# Mutating an antibody Fv against a DUF3024 protein

The target is a DUF3024 domain-containing protein from Brevibacterium.

Target sequence: MAIPERDIRRIEEWCLEHSPEELRQRTYVTCTVSRLLVTISLWNLCPGRSGEDHDWIEETFARLRYTASRGEWSIYRMNRNLRWRYYDLFMPSPDINAALRCIDRDETFAFWG

Starting Fv, numbered sequentially along each chain: VH: EVQLVQSGAEVKKPGASVKVSCKASGYNPRFHTAYWVRQAPGQGLEWIGEIYVYYGVTNFNEKFKSRATLTVDTSTSTAYLELSSLRSEDTAVYYCARRPTETYWGQGTLVTVSS VL: DIQMTQSPSSLSASVGDRVTITCKASQNIYSRLAWFQQKPGKAPKGLIYSADILQSGVPSRFSGSGSGTDFTLTISSLQPEDFATYYCQQYRSKPYTFGQGTKVEIK

A model of the two together, with the target as the first chain:
Amino acid sequence: MAIPERDIRRIEEWCLEHSPEELRQRTYVTCTVSRLLVTISLWNLCPGRSGEDHDWIEETFARLRYTASRGEWSIYRMNRNLRWRYYDLFMPSPDINAALRCIDRDETFAFWG
Amino acid sequence: EVQLVQSGAEVKKPGASVKVSCKASGYNPRFHTAYWVRQAPGQGLEWIGEIYVYYGVTNFNEKFKSRATLTVDTSTSTAYLELSSLRSEDTAVYYCARRPTETYWGQGTLVTVSS
Amino acid sequence: DIQMTQSPSSLSASVGDRVTITCKASQNIYSRLAWFQQKPGKAPKGLIYSADILQSGVPSRFSGSGSGTDFTLTISSLQPEDFATYYCQQYRSKPYTFGQGTKVEIK
Repeated sequence: MAIPERDIRRIEEWCLEHSPEELRQRTYVTCTVSRLLVTISLWNLCPGRSGEDHDWIEETFARLRYTASRGEWSIYRMNRNLRWRYYDLFMPSPDINAALRCIDRDETFAFWG
Repeated sequence: EVQLVQSGAEVKKPGASVKVSCKASGYNPRFHTAYWVRQAPGQGLEWIGEIYVYYGVTNFNEKFKSRATLTVDTSTSTAYLELSSLRSEDTAVYYCARRPTETYWGQGTLVTVSS
Repeated sequence: DIQMTQSPSSLSASVGDRVTITCKASQNIYSRLAWFQQKPGKAPKGLIYSADILQSGVPSRFSGSGSGTDFTLTISSLQPEDFATYYCQQYRSKPYTFGQGTKVEIK
């Protein structure tokens, strides 16, 4: 019972789309797959925040969960108390692209700030 | 929902400049662009360039690079395309979108260049 | 620059017909291809991205296929609202480029 390989490849492609070469010196996105979870982090270079010129700061903000028994994706977001909370504005879907579009659109500013 | 509303039609003389606006709402712009395309009457689509709304980084079609300026006013969520040294062949409808694959684009802005 | 060539440049079809439109890239664009629909006097509307992924709200009679250099848009059962001009676009390399368009007309 695993994430479909096609969905993993799509998530990786989506992640690369959010790490365009022209922005890599300032920001990029990583997606980490672990069993039935995909954890999404935004990395930003933050000048003047440390004793060095710049520090890369990771913000883990979204998690995709695959429910293998139903073949569906759901979305979780990190709240300000550093806890994962189900994102109830997205109905679980077998379509990974629907989940990724929801994160992309971010109409409520829940994911990207 | 995502909305892109563009400024109204313009009539210009050769050698003038035009500035077209595109006001966006309903999405987080962090990794999105103001993506600009034009279509001359009876012709196909031509990419002009893009600006990353949050980061201010631009990419241009080399054809336009010397004459096009892309800017964003983040306080009003409005992107601008300015095209200078206008010629009659710049007569076209100018469209904006938030990315190359966008379902819904701005309504278009007709720019007419005539002597 | 990557040249995009569509075939045919126009076609006539009846409601209910299966329609196919092809798009060929001058070099490998992997799956970085989008399809658009445009009706007279309107902005283009995105239908498909990544060669085969349907945009939200697009009817399932539309489908895309292909990778590398050869791509196809298929309308499985043409409807009255599908009479339009269709464009492909590559977004693999800048400048992004479009095919010259395929006009689908009522027979």

All structures and binding effects described here come from computer modelling rather than measurement.

## Step 1: Light I53A

Light Ile53, in CDR-L2, rests against Arg10 on a target helix. I53A cuts its branched side chain back to a methyl group.

Predicted binding is essentially unchanged, so the starting design remains the parent, the design on which the next mutation is made. Light Ala53 only grazes target Asn97. Elsewhere, heavy Asn28 gains a hydrogen bond to the backbone of target Gly113, and heavy His32 meets target Asp104. Either the isoleucine contributes little or these gains offset its loss.

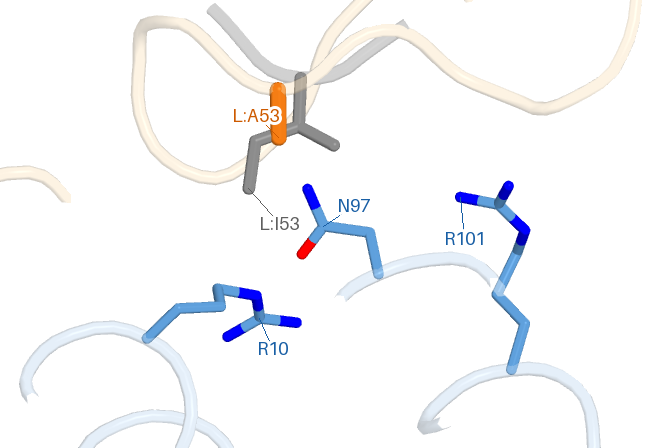
Light I53A near target Arg10, Asn97 and Arg101, with the old side chain in gray, the new one in orange and target residues in blue. In every panel, a dashed line is a polar contact in that particular model; the text follows the consensus of the predictions, so the two can differ.

## Step 2: Heavy F31I

Heavy Phe31, in CDR-H1, sits among target His18, Leu23, Thr27, Val29, Leu42 and Trp112. F31I keeps the position hydrophobic but replaces the ring with a smaller, branched side chain.

Predicted affinity is far lower, and the parent is kept. The variant cannot be placed reliably on the target, so its contacts are unknown. Hydrophobicity alone seems insufficient: a flat ring probably fills this largely nonpolar pocket in a way that isoleucine cannot.

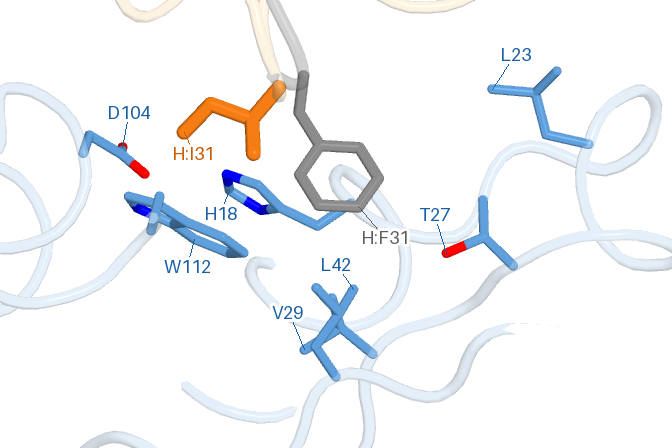
Heavy F31I with target His18, Leu23, Val29, Leu42 and Trp112.

## Step 3: Heavy F31D and R99E

F31D puts an aspartate in place of the same pocket-filling ring. R99E reverses the charge of heavy Arg99, a CDR-H3 residue that forms a salt bridge with target Asp104.

The pair is computed to be strongly unfavorable and is dropped. No dependable bound structure emerges. Burying a carboxylate among nonpolar residues is usually costly, and heavy Glu99 could repel target Asp104, but this step cannot separate the two effects.

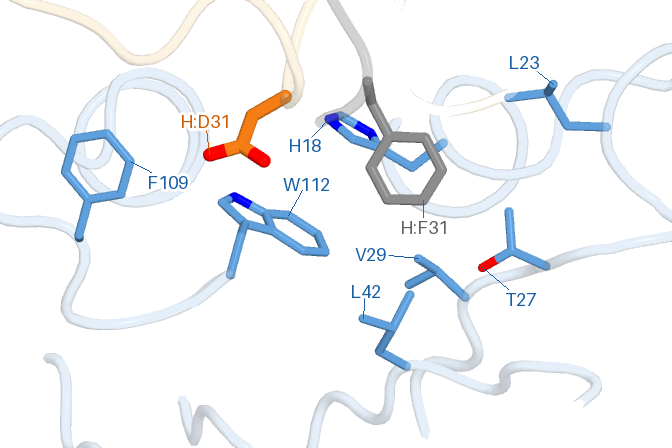
Heavy F31D, overlaid on the parent's pose, with target Leu23, Val29, Leu42 and Trp112.

## Step 4: Heavy R99K and light S56M

Heavy R99K keeps a positive charge at the position that pairs with target Asp104. Light S56M lengthens a CDR-L2 serine that only brushes target Arg101.

Predicted binding is greatly improved, and the double mutant becomes the parent. Heavy Lys99 makes no consistent contact with the target, while light Met56 lies against target Arg101. The flexible methionine may cover the nonpolar stem of that arginine, although neither mutation is tested alone. The salt bridge from heavy position 99 appears dispensable in this setting.

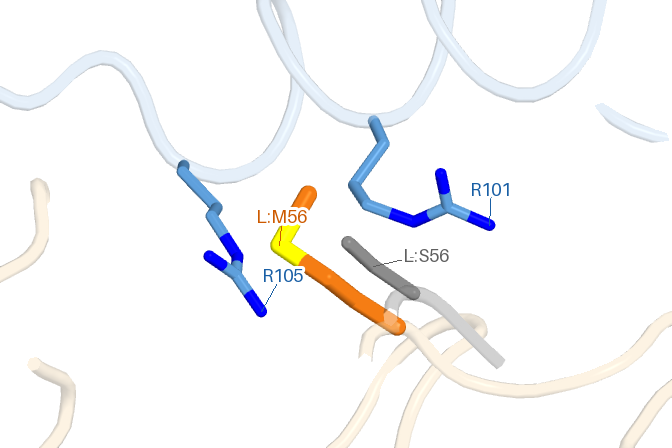
Light S56M beside target Arg101 and Arg105.

## Step 5: Heavy Y27S and Y52L

These mutations remove two aromatic rings. Heavy Tyr27, in CDR-H1, leans on target Arg105. Heavy Tyr52, in CDR-H2, covers Pro20, Glu22 and Leu23 of a target loop and hydrogen-bonds to the glutamate.

Predicted binding is sharply reduced, so the parent stays. The model finds no convincing arrangement for the complex. Serine offers little packing surface and leucine has no hydroxyl, so the variant may lose its hold on two parts of the target at once.

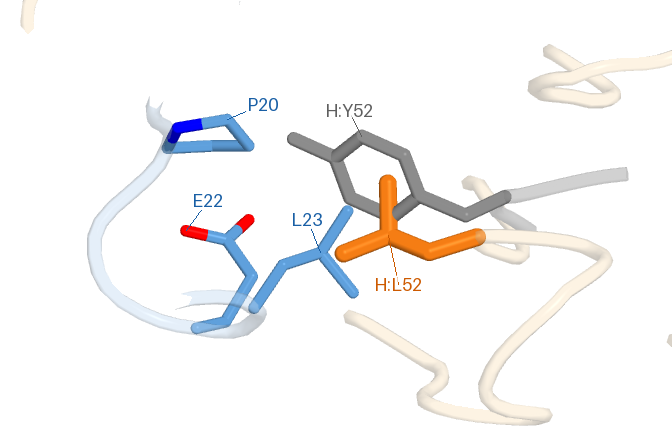
Heavy Y52L, overlaid on the parent's pose, with target Pro20, Glu22 and Leu23.

## Step 6: Heavy G26D and Y104V

G26D adds an acidic side chain to CDR-H1, where heavy Gly26 just reaches target Glu107. Y104V replaces a CDR-H3 tyrosine that hydrogen-bonds to target Arg105.

The variant has much lower predicted affinity and is set aside. Its placement is too uncertain to show new contacts. The aspartate might be repelled by target Glu107 or strain a backbone suited to glycine, and a valine side chain cannot form a hydrogen bond. Either mutation could be responsible.

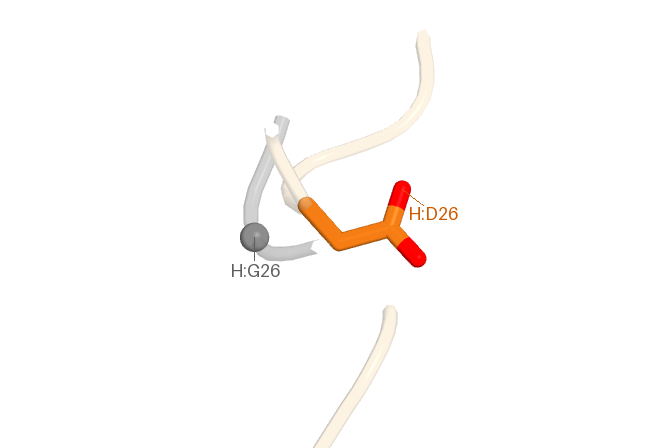
Heavy G26D, with no target residue near enough to be drawn.

## Step 7: Heavy Y52W

Y52W enlarges the CDR-H2 ring that lies over target Pro20, Glu22 and Leu23 and donates a hydrogen bond to the glutamate.

Predicted affinity is about the same, and the parent keeps its tyrosine. Heavy Trp52 touches the same three residues and also hydrogen-bonds to target Glu22. Both side chains combine an aromatic face with a donor, which probably explains why they are interchangeable here.

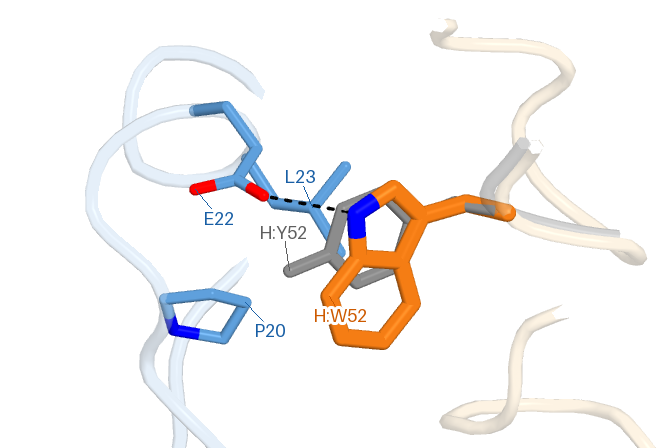
Heavy Y52W with target Pro20, Glu22 and Leu23.

## Step 8: Heavy N28Y and Y104Q

Heavy Asn28, in CDR-H1, forms a backbone-to-backbone hydrogen bond with target Arg105. It also hydrogen-bonds to target Asp106 and nestles against that residue, Phe109 and Trp112. N28Y puts a large ring here, while Y104Q swaps the CDR-H3 tyrosine bonded to target Arg105 for glutamine.

Together they are computed to be highly unfavorable, and neither is kept. With no trustworthy structure, the cause is uncertain. Tyrosine may be too bulky for the close approach of the two backbones, and glutamine may fail to reproduce the bond from heavy position 104.

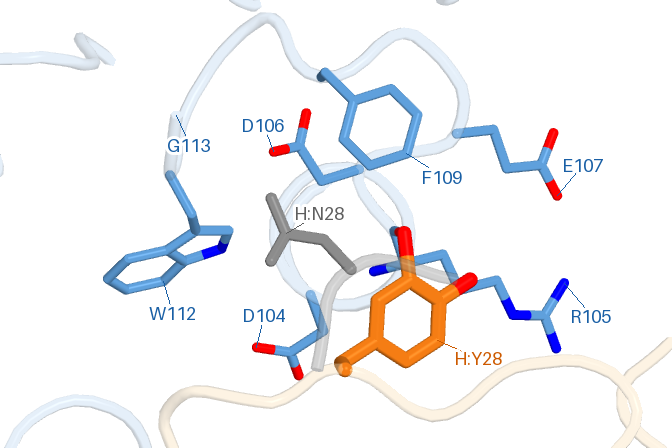
Heavy N28Y with target Asp104, Arg105, Asp106, Phe109 and Trp112.

## Step 9: Heavy P100V

Heavy Pro100, in CDR-H3, makes only glancing contact with target His18. P100V replaces its ring with a small, branched hydrophobic side chain.

Predicted affinity is higher, and this variant is the new parent. Heavy Val100 fits against both His18 and Asp104, which belong to separate target helices. The added packing is a likely source of the gain, and releasing proline's backbone constraint may also help the loop settle.

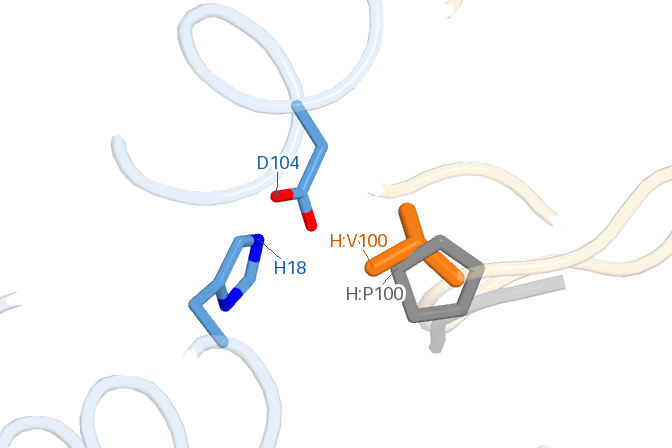
Heavy P100V with target His18 and Asp104.

## Step 10: Heavy P29S and light I29V

Heavy P29S replaces a CDR-H1 proline that touches target Phe109. Light I29V shortens a CDR-L1 residue with no persistent target contact.

Predicted binding is improved, and both mutations pass into the parent. Heavy Ser29 forms a backbone-to-backbone hydrogen bond with target Asp104 and sits against that residue and target Trp112. Light Val29 still has no lasting contact.

The surroundings also shift. Heavy Val2 meets target Arg105, and heavy Tyr27 meets target Asp104. Heavy Asn28 gains a bond to the backbone of target Arg105 but gives up packing and one hydrogen bond with target Asp106. Light Asp52 loses a salt bridge with target Arg6.

Unlike proline, serine has a backbone NH to donate, so closer backbone pairing is a plausible explanation. A contribution from the light mutation cannot be excluded.

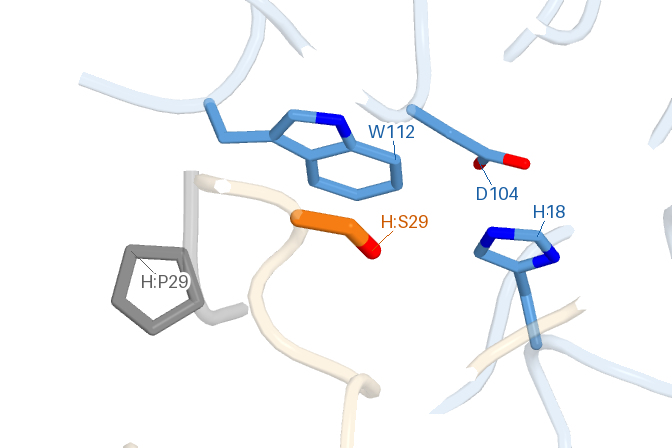
Heavy P29S, with the previous binder overlaid on the new pose, near target His18, Asp104 and Trp112.

## Step 11: Light I53S

In the current parent, light Ile53 contacts target Arg10 and Asn97. I53S makes this position small and polar.

The mutation is computed to be roughly neutral and is not carried forward. Light Ser53 trades the packing for a hydrogen bond to target Asn97. Since isoleucine, alanine and serine give similar predictions, this position seems to bear little of the interface.

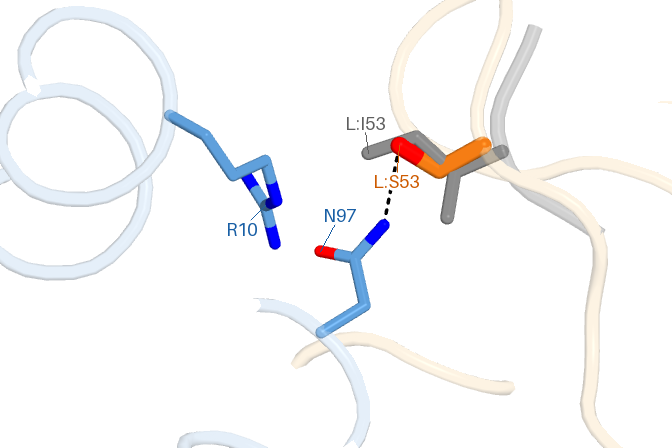
Light I53S with target Arg10 and Asn97.

## Step 12: Heavy Y55L

Heavy Tyr55, in CDR-H2, lies against target Leu23 and Thr27 and hydrogen-bonds to the threonine. Y55L removes both ring and hydroxyl.

Predicted binding is reduced, and the parent stands. Heavy Leu55 touches target Leu23 and Arg26 but no longer Thr27. Heavy Val2, Tyr27 and Asn28 also lose the contacts they gained in step 10. New interactions link heavy Asn28 to target Asp106, heavy Arg30 to target Asn44 and light Asp52 to target Arg6, apparently without compensating. The tyrosine's reach to target Thr27 may help hold the whole binder in position.

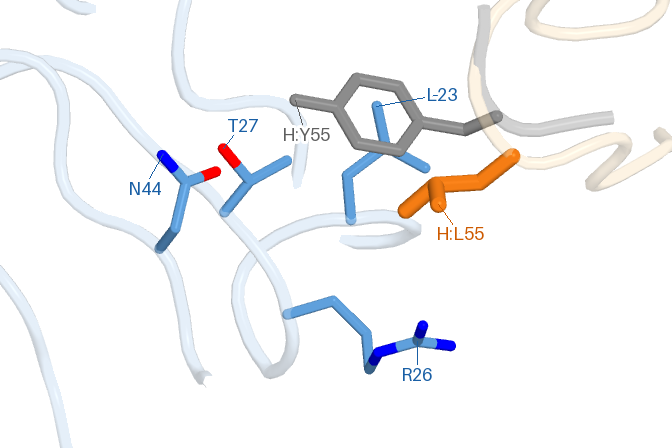
Heavy Y55L with target Leu23, Arg26, Thr27 and Asn44.

## Step 13: Heavy G26M

Heavy Gly26 now skims target Arg105 and Glu107. G26M gives it a long, uncharged side chain.

This mutation is computed to be unfavorable, so glycine stays. Heavy Met26 finds no stable partner on the target. Heavy Val2 and Tyr27 lose their packing with target Arg105, and the tyrosine also leaves target Asp104. In exchange, heavy Asn28 touches target Asp106 and light Tyr49 hydrogen-bonds to target Arg101. Glycine probably permits a loop shape that positions its neighbors, which would also fit step 6.

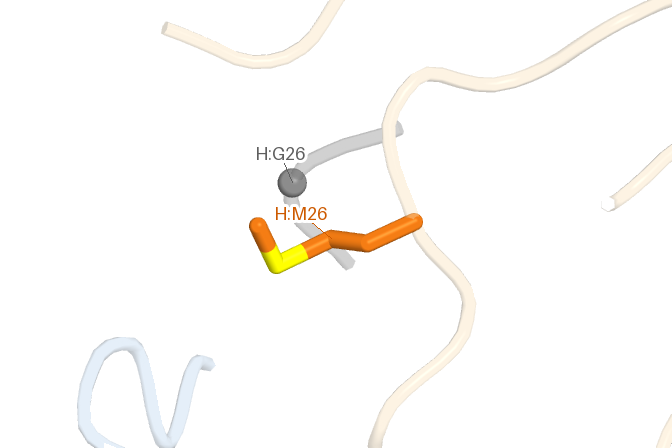
Heavy G26M, with the parent overlaid on the new pose and no target residue near enough to be drawn.

## Step 14: Light S50E

Light Ser50, in CDR-L2, lightly contacts target Arg10 and Glu17. S50E introduces a negative charge beside this helix.

Predicted binding shows little change, and the parent is retained. Light Glu50 lies near the like charges of target Glu13 and Glu17, while heavy Phe31 gains contact with target Tyr28. The contacts do not clearly explain the lack of a penalty, though solvent may screen the repulsion.

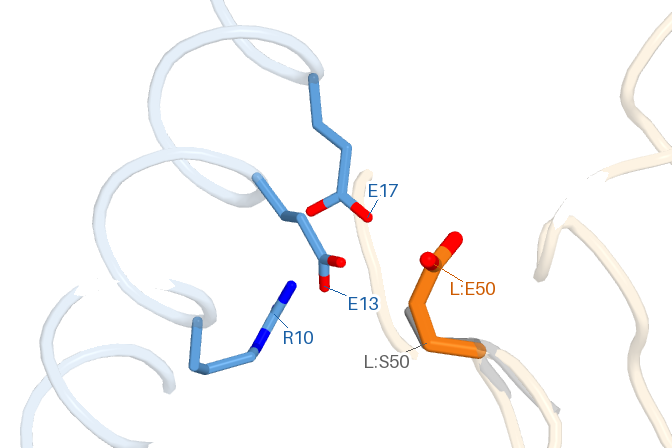
Light S50E with target Arg10, Glu13 and Glu17.

## Step 15: Heavy N28F and Y55G

Heavy Asn28 now hydrogen-bonds to the backbone of target Asp104, Arg105 and Asp106 and touches target Phe109. N28F substitutes a nonpolar ring, while Y55G removes the side chain that contacts target Leu23 and Thr27.

Predicted affinity is lower, and the pair is discarded. Heavy Phe28 has no regular contact with the target, and heavy Gly55 makes only a backbone hydrogen bond to target Arg26. Heavy Val2 leaves target Arg105, and heavy Tyr27 moves from target Asp104 and Arg105 to Phe109. Heavy Arg30 and Tyr54 gain contacts with target Asn44 and Arg26, respectively. As in step 8, a ring at heavy position 28 may disrupt backbone pairing, but losing heavy Tyr55 could itself explain the decline.

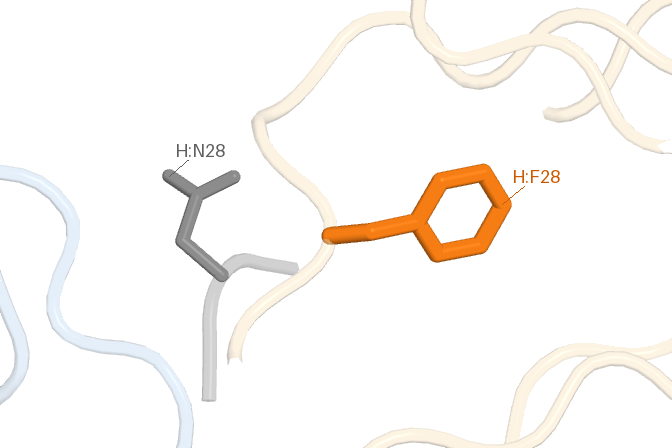
Heavy N28F, with the parent overlaid on the new pose and no target residue close enough to appear.

## Step 16: Heavy R30E and F31E

Heavy Arg30 rests on target Leu42 and Trp112 and hydrogen-bonds to the tryptophan's backbone. Heavy Phe31 fills the neighboring pocket, where it now also touches target Pro20. R30E and F31E make both positions acidic.

Predicted binding is greatly reduced, and the parent is kept. The model gives no reliable view of the new contacts. Burying a charge is a likely cost, as is losing the ring's fit, and the arginine's loss may add to both.

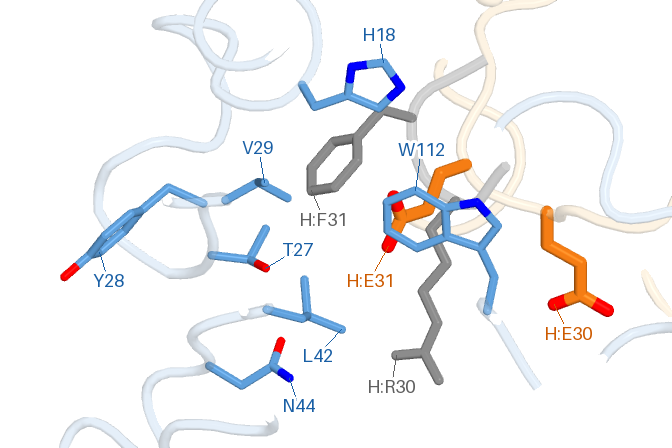
Heavy R30E and F31E, overlaid on the parent's pose, with target His18, Val29, Leu42 and Trp112.

## The final design and what the target favors

The best design is the parent established in step 10. It carries heavy P29S, R99K and P100V with light I29V and S56M. Its predicted affinity is far higher than that of the starting Fv, and its interface is modelled with confidence.

Final sequence: VH: EVQLVQSGAEVKKPGASVKVSCKASGYNSRFHTAYWVRQAPGQGLEWIGEIYVYYGVTNFNEKFKSRATLTVDTSTSTAYLELSSLRSEDTAVYYCARKVTETYWGQGTLVTVSS VL: DIQMTQSPSSLSASVGDRVTITCKASQNVYSRLAWFQQKPGKAPKGLIYSADILQMGVPSRFSGSGSGTDFTLTISSLQPEDFATYYCQQYRSKPYTFGQGTKVEIK

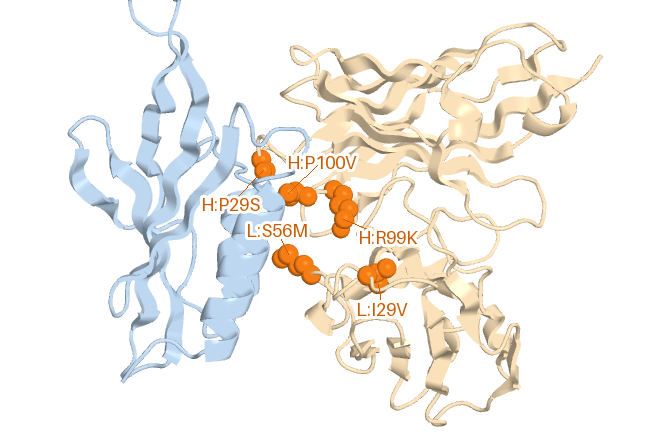
The final complex, with the target in pale blue, the binder in pale orange and side chains that differ from the start as orange spheres.

The predictions favor an interface centered on CDR-H1. Heavy position 31 suits phenylalanine, set in the pocket around target Leu23, Val29, Leu42 and Trp112. Heavy Asn28 and Ser29, both small and polar, pair with the target backbone at Asp104 and Arg105, and glycine at heavy position 26 appears to support this arrangement.

Around target Pro20 to Thr27, the predictions favor aromatic side chains that can hydrogen-bond: tyrosine or tryptophan at heavy position 52 and tyrosine at heavy position 55. Valine is preferred over proline at heavy position 100. Heavy Lys99 and light Met56 are favored as a pair. In the final model, heavy Glu102 forms salt bridges with target Arg101 and Arg105, although no step tests it.

The changes to avoid, by these predictions, are an acid or isoleucine at heavy position 31, a side chain at heavy position 26 and loss of the ring at heavy position 55. Paired mutations also caution against bulky rings at heavy position 28 and against removing the rings at heavy positions 27, 52 and 104. Light positions 50 and 53 tolerate the substitutions tried, with no predicted gain.